# Side-chain changes in a minibinder against a PRC-barrel domain-containing protein

The target is a PRC-barrel domain-containing protein from a Thermoproteota archaeon.

Target sequence: MARRVSELYDLEVYTTDGKFIGTVDDIVFDDAGGRLAAIVVALDEKGRERRTIPYSAIRACADIILVSV

Starting binder sequence: SEKRELKRELARALARTMAALSEGKISPSEAAARAEEIIAEAKKGEGFDEVIRMLEELAELLKKLASSGGLSRKERYEKAREKFFDVLMKIQQ

The two are predicted to dock like this:
């Protein structure tokens, strides 16, 4: 099912261990393969700390994002 | 749509409850109370019968964990973790 990339911004990201990581701040696109490579998660409200999570770690991506990290 | 908005609200509320419990910010009894609130919200919509049943199971598990005296906070969360995950996945289907 296709979704607009803009729908991913600001989604809340949680680990499968139940910890809140942050919100989606940016997207890494793999232009060689034409696919989403990673999400970039802002770890604080000001976005001073960011964490890049590979798409392969995403377990669910709908109204909230669950990752195995 | 109104159903999509409710799904988002339910998923966020449950994910926030899960994180608060995991991080030790709320007790299992408070997590159970929040699950009951989420059940009440889910009942306002249509098509959430299975989600509601799963949330009721989660609330009962959390109540049992609240009364268990031999488990650490981490152990209590670990017993609930899979159920939180299962409900979150179901809400988002």
């Amino acid at each position: 099912m296709a979704r607009r990339v803009s729908e991913l911004y600001d989604l809340e990201v949680y680990t499968t261990d139940g910890k809140f990581i942050g919100t989606v701040d940016d997207i890494v696109f793999d232009d060689a393969g034409g696919r989403l490579a990673a999400i970039v998660v802002a770890l604080d409200e000001k976005g001073r700390e960011r964490r890049t999570i590979p798409y392969s770690a995403i377990r669910a991506c709908a109204d909230i994002i669950l990752v195995s990290v | 749509s109104e159903k999509r908005e409710l799904k988002r609200e339910l998923a966020r509320a449950l994910a926030r409850t899960m994180a608060a419990l995991s991080e030790g910010k709320i007790s299992p009894s408070e997590a159970a109370a929040r699950a009951e609130e989420i059940i009440a919200e889910a009942k306002k919509g249509e098509g959430f019968d299975e989600v509601i049943r799963m949330l009721e199971e989660l609330a009962e598990l959390l109540k049992k964990l609240a009364s268990s005296g031999g488990l650490s906070r981490k152990e209590r969360y670990e017993k609930a973790r899979e159920k939180f995950f299962d409900v979150l996945m179901k809400i988002q289907q």

All structures and binding effects described here are computed, and none has been measured.

## Round 1

The R8Y/E23M/Q92Y variant is predicted to bind far less tightly than the starting design, which remains the reference. In the reference, binder Arg8 forms a salt bridge with target Asp63, and binder Gln92 hydrogen-bonds to the target backbone at Asp63 and Ile64. The variant cannot be placed reliably, so the damage cannot be traced to any one change.

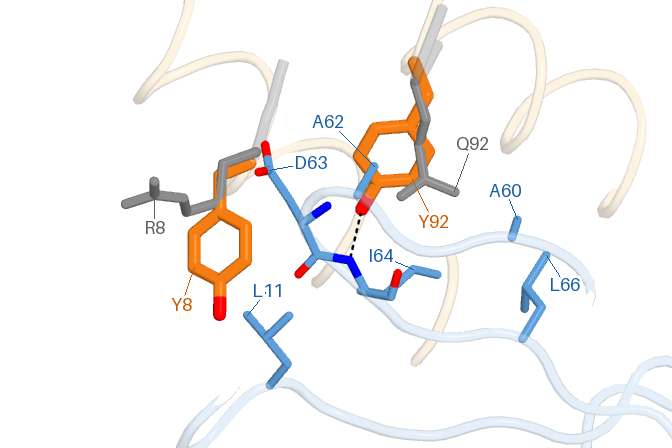
Q92Y and R8Y near target Ala62, Asp63 and Ile64, with old side chains in gray, new ones in orange and target residues in blue. Throughout, dashed lines are the polar contacts of just the one model drawn; some don't hold up in repeat predictions, and the text doesn't count them.

## Round 2

Predicted binding after Q92M is better than that of the reference. On binder helix 4, methionine gives up the glutamine's backbone hydrogen bonds and lies against target Ala62, Asp63 and Ile64, suggesting that this loop suits a flexible nonpolar side chain. Binder Leu88 also reaches target Ile64, and binder Arg81 bonds to the backbone of target Thr16, although the Arg8 salt bridge is lost. This variant becomes the reference.

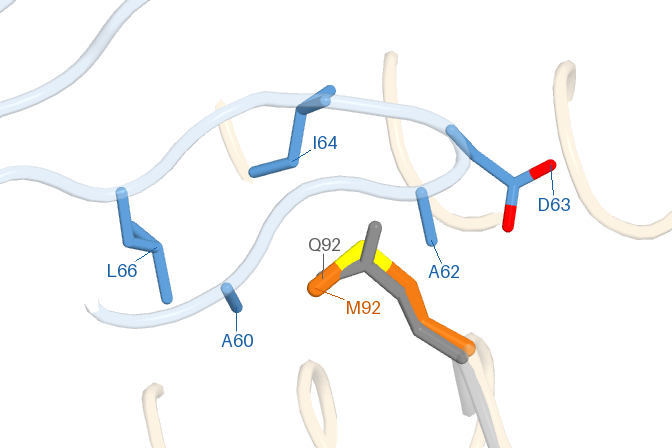
Q92M beside target Ala62, Asp63 and Ile64.

## Round 3

The outcome of E23F is a large predicted loss of binding. Binder Glu23, on helix 1, hydrogen-bonds to the backbone of target Phe20. A phenyl ring cannot make that bond and may be too bulky here, but no dependable model of the complex confirms either explanation.

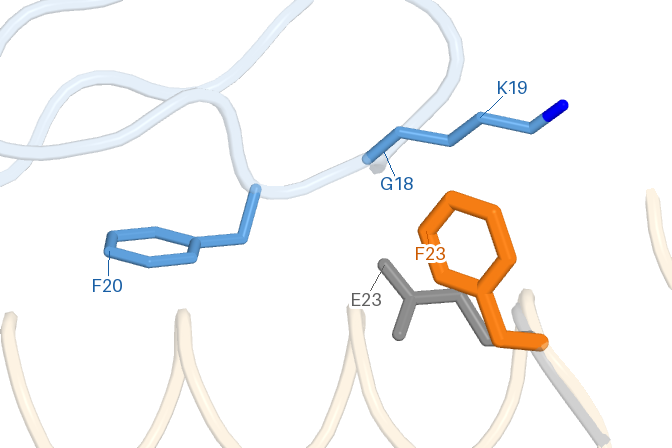
E23F overlaid on the reference pose, near target Gly18, Lys19 and Phe20.

## Round 4

The A15L/E23V/F85M changes severely compromise predicted affinity. In the reference, binder Ala15 rests on target Tyr14, and binder Phe85 on target Thr16 and Leu66. Valine lacks the hydrogen-bonding group of binder Glu23, but the variant's placement is uncertain and the effects cannot be separated.

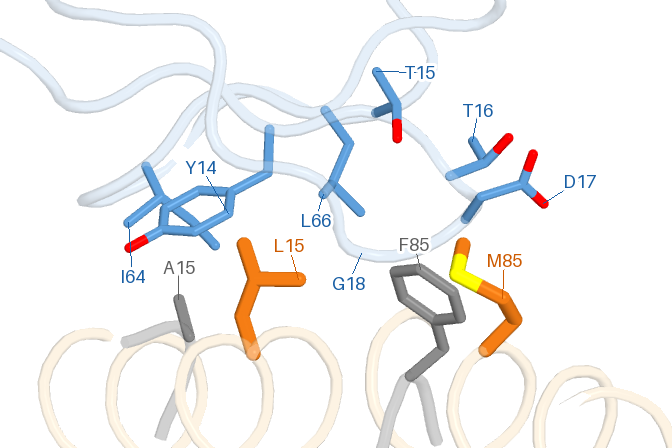
A15L and F85M near target Tyr14, Thr16 and Leu66.

## Round 5

The R8K/M18K/K63S variant is expected to bind much less tightly than the reference. Binder Lys63, on helix 3, has no stable target contact, whereas binder Arg8 meets target Asp63 and binder Met18 covers target Tyr14 and Gly18. A charge in place of that methionine may be costly, though no reliable pose emerges.

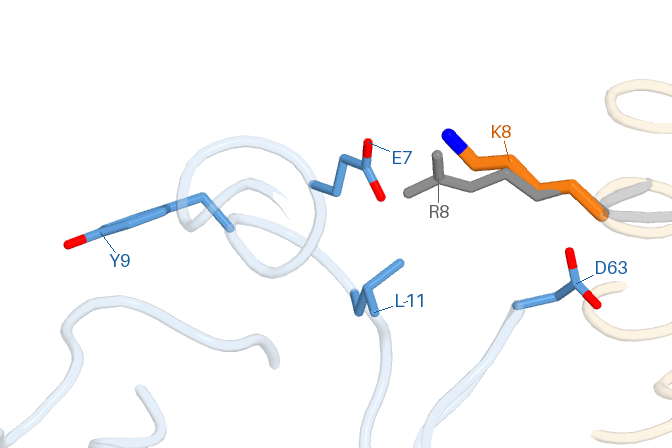
R8K superimposed on the reference pose, near target Leu11 and Asp63.

## Round 6

Modelled binding after M18Q is worse than that of the reference. Glutamine keeps the contact with target Gly18 but loses Tyr14, and the hydrogen bonds from binder Glu23 and Arg81 to the target backbone disappear. In this pose, the tyrosine ring seems to prefer a nonpolar neighbour.

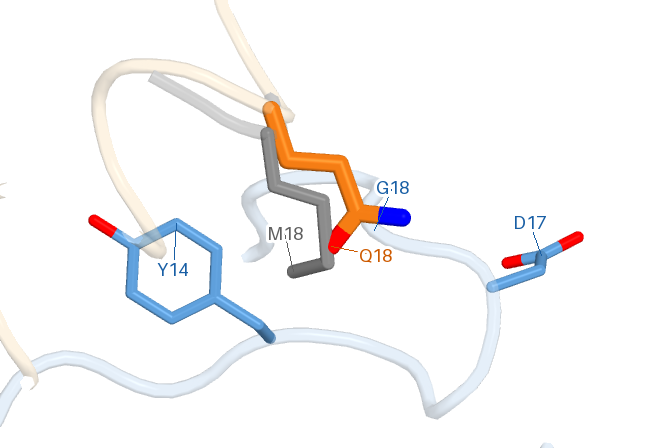
M18Q beside target Tyr14, Asp17 and Gly18.

## Round 7

The computed outcome of K7H/F85L/L88W is a large loss of binding. Binder Trp88 spreads across target Tyr14, Thr16, Gly18, Ile64 and Leu66, while binder Leu85 loses Leu66 and binder His7 only grazes target Asp63. The binder shifts, gaining some contacts but breaking the salt bridge from its Arg16 to target Glu12. Broader contact by one residue thus need not improve the whole interface.

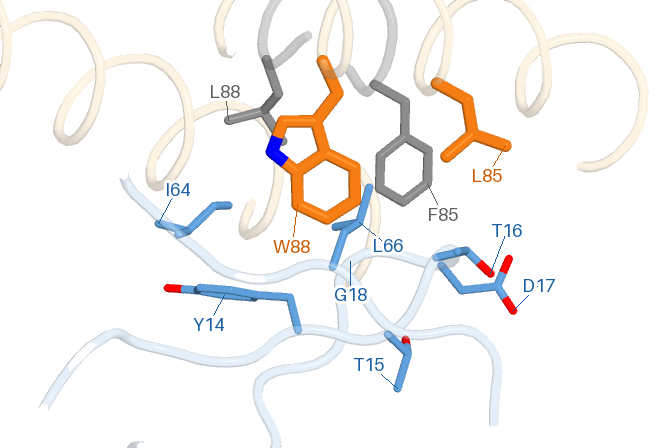
L88W and F85L near target Tyr14, Thr16, Ile64 and Leu66.

## Round 8

The R16H/M18S/M92Q changes sharply reduce predicted affinity. They remove the arginine paired with target Glu12, shorten the side chain over target Tyr14 and undo round 2. Each could contribute, but the bound arrangement is too uncertain to tell.

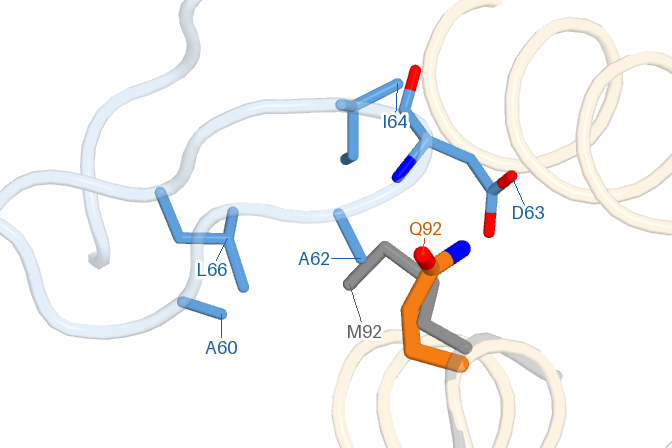
M92Q overlaid on the reference pose, near target Ala62, Asp63 and Ile64.

## Round 9

The complex with the K3E/M18Q/M92N variant is predicted to be far weaker than the reference complex. Binder Lys3 has no lasting target contact, so the likelier cause is that both packing methionines become polar amides. No trustworthy pose is available to check this.

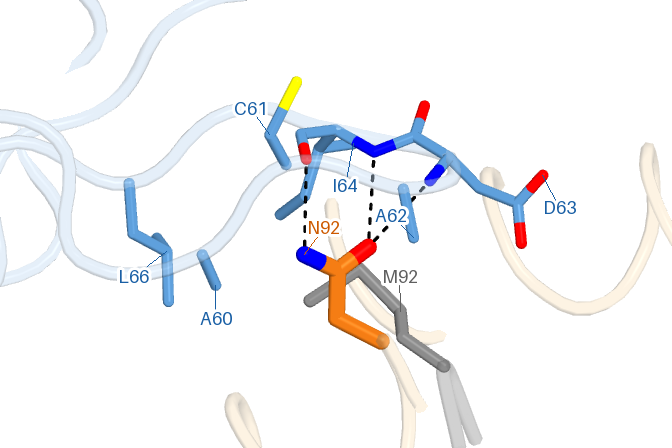
M92N beside target Ala62, Asp63 and Ile64.

## Round 10

Expected binding after R16K/F85Y/L88A is much worse than that of the reference. Alanine probably cannot reach target Ile64 as binder Leu88 does, and tyrosine adds a hydroxyl to the ring facing target Thr16 and Leu66. These readings rest on the reference alone, since the variant finds no convincing placement.

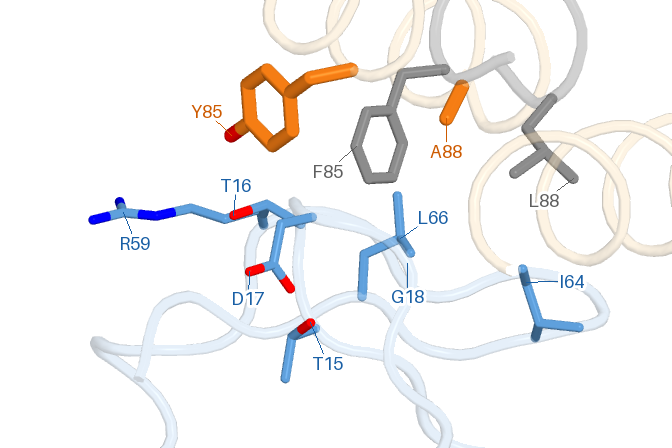
F85Y and L88A near target Thr16, Ile64 and Leu66.

## Round 11

The outcome of F85T is a predicted loss of binding. Binder Phe85 lies against target Thr16 and Leu66, whereas threonine merely brushes Thr16, and binder Leu88 also loses target Ile64. A small polar side chain appears unable to span this patch.

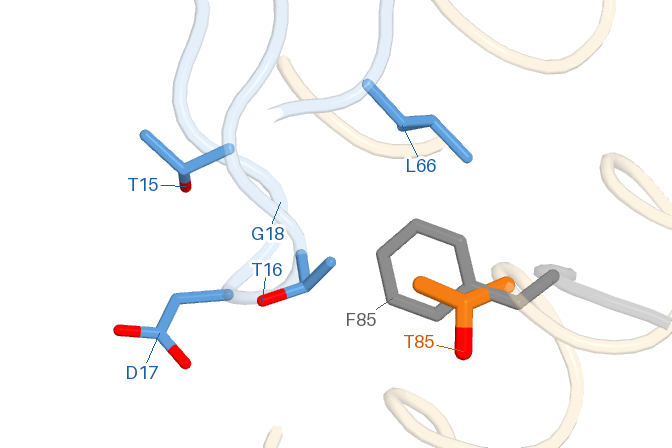
F85T beside target Thr16 and Leu66.

## Round 12

The A19S change leaves predicted affinity about the same. Binder Ser19 stays against target Tyr14 and gains a hydrogen bond to the backbone of target Phe20, while binder Glu23 loses its own. One bond apparently substitutes for the other, and the reference is unchanged.

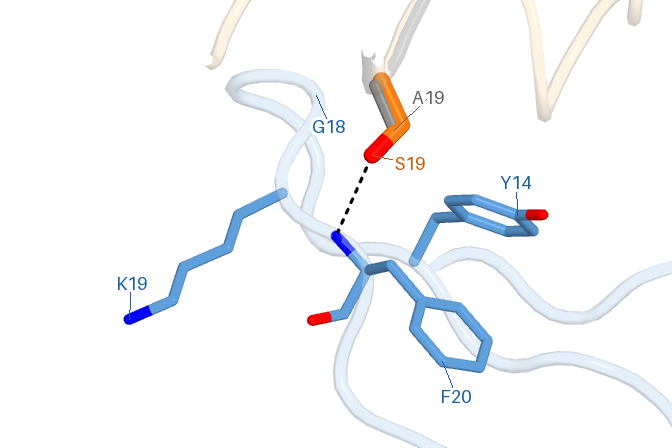
A19S beside target Tyr14 and Phe20.

## Round 13

The R4E/R8K/M92N variant is modelled as binding far less tightly than the reference. All three binder positions lie near target Asp63. Glutamate could repel that carboxylate, and asparagine offers less nonpolar surface than methionine, but the variant's contacts cannot be established.

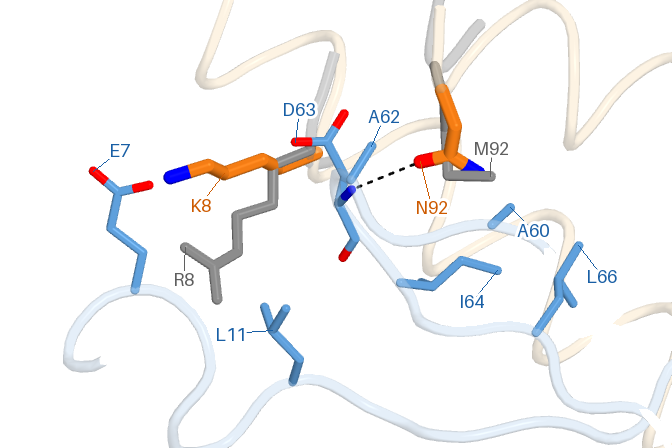
M92N and R8K near target Ala62, Asp63 and Ile64.

## Round 14

Predicted binding after A15L/A19S/S22K is better than that of the reference. Where binder Ala15 touched only target Tyr14, leucine also reaches Gly18, Ile64 and Leu66. Binder Lys22 turns a marginal contact into a salt bridge with target Asp17, and binder Ser19 sits against target Gly18. The pose shifts, pairing binder Arg4 with target Asp63 and separating binder Arg16 from target Glu12.

Fuller nonpolar packing and charge pairing plausibly explain the gain, though neither is isolated. The result also shows that A15L, rejected with its partners in round 4, can belong to an improved design. All three changes enter the reference.

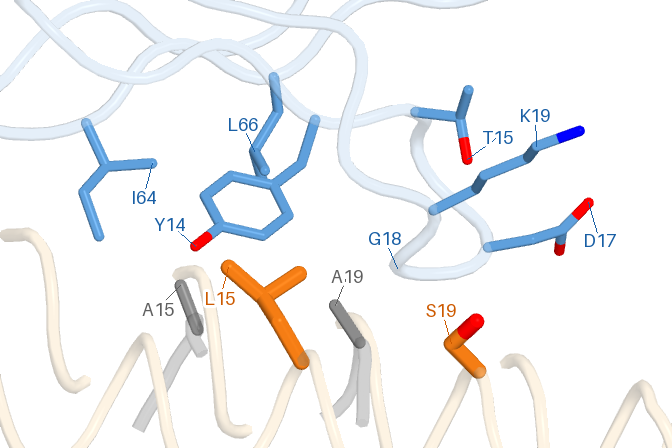
A15L and A19S near target Tyr14, Gly18, Ile64 and Leu66.

## Round 15

The modelled outcome of L15A/M18N/Y77F is a large loss of binding. Binder Ala15 retreats to target Tyr14 alone, and binder Asn18 scarcely reaches target Asp17. Without the tyrosine hydroxyl, binder Phe77 loses the hydrogen bond to Asp17 and holds no persistent contact. Weakened hold on both the nonpolar patch and the aspartate probably contributes.

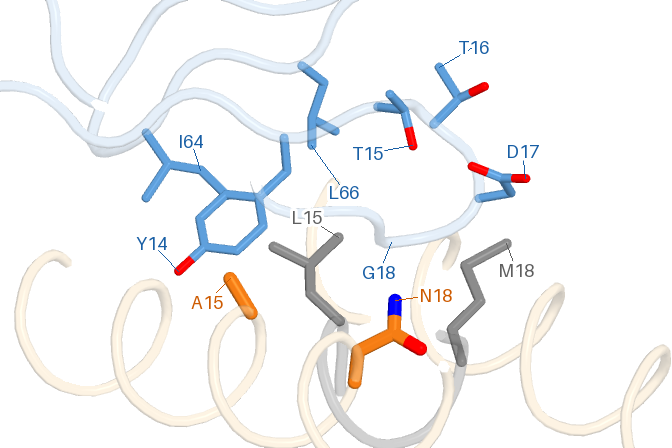
L15A and M18N near target Tyr14, Asp17, Ile64 and Leu66.

## Round 16

The E5A/M18Q/F85W changes boost predicted affinity. Binder Phe85 touched only target Thr16 in the reference, and the larger tryptophan extends to Arg59 and Leu66. Binder Gln18 stays against target Asp17 and adds a hydrogen bond to the Thr16 backbone, while binder position 5 makes no stable contact before or after.

M18Q was unfavorable alone in round 6, but the methionine has since left target Tyr14, so glutamine has no such contact to lose. It may now help, or simply be carried by the tryptophan. This variant becomes the reference.

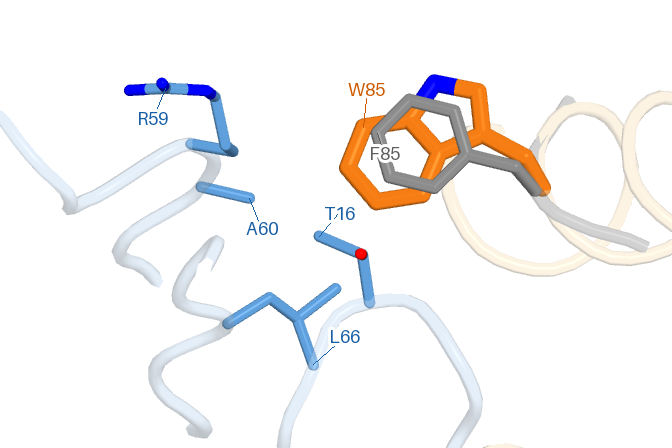
F85W beside target Thr16, Arg59 and Leu66.

## Round 17

The Q18H/E23W/W85E variant is predicted to bind much less tightly than the reference. Binder His18 loses the backbone bond to target Thr16, and binder Trp23 finds no steady partner. Binder Glu85 gives up the tryptophan's packing without pairing with target Arg59, suggesting that opposite charge is no substitute for surface here. Binder Tyr77 also releases target Asp17.

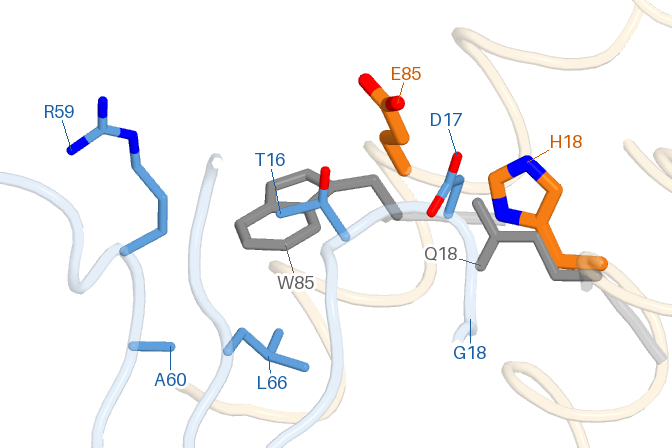
Q18H and W85E near target Thr16, Asp17, Arg59 and Leu66.

## Round 18

Computed binding after R8D/R12P/S19N is far worse than that of the reference. Binder Arg8 had rested on target Ile64, binder Ser19 on target Gly18, and binder Arg12 had paired with target Glu12. Proline cannot keep that salt bridge and may distort helix 1, though the complex is too poorly defined to show this.

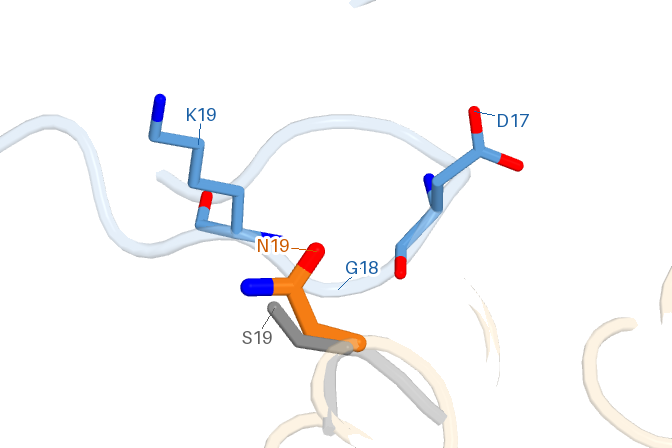
S19N superimposed on the reference pose, near target Asp17, Gly18 and Lys19.

## The final design and what the predictions favor

The best design is the round 16 variant, which carries E5A/A15L/M18Q/A19S/S22K/F85W/Q92M and is predicted to bind far better than the start.

Final binder sequence: SEKRALKRELARALLRTQSALKEGKISPSEAAARAEEIIAEAKKGEGFDEVIRMLEELAELLKKLASSGGLSRKERYEKAREKFWDVLMKIMQ

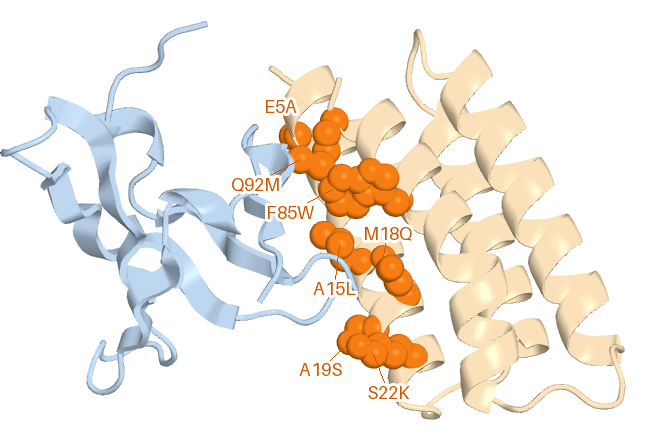
The final complex, with the target in pale blue, the binder in pale orange and side chains that differ from the start as orange spheres.

The predictions favor a binder whose helices 1 and 4 cover the target's nonpolar surface with substantial side chains. Leucine at binder position 15 spans target Tyr14, Ile64 and Leu66, a large aromatic at 85 reaches target Thr16, Arg59 and Leu66, and methionine at 92 covers target Ala62, Ile64 and Leu66. Binder Leu88 and Met89 complete this packing.

Around it, the favored design gives the target's acidic residues complementary partners. Binder Lys22 and Arg81 form salt bridges with target Asp17, which also accepts a hydrogen bond from binder Tyr77. Binder Arg4 pairs with target Asp63, and binder Arg12 with target Glu12. Binder position 19 stays small, while position 18 seems to depend on the pose, taking methionine when it faces target Tyr14 and accepting glutamine when it can reach the Thr16 backbone.

The predictions disfavor threonine at binder position 85 and phenylalanine at 23, each tested alone. Less directly, combined changes argue against an acidic residue at 85, polar amides at 92, shrinking Leu15, replacing Leu88 with either alanine or tryptophan, and exchanging the interface arginines of helix 1 for acids or proline.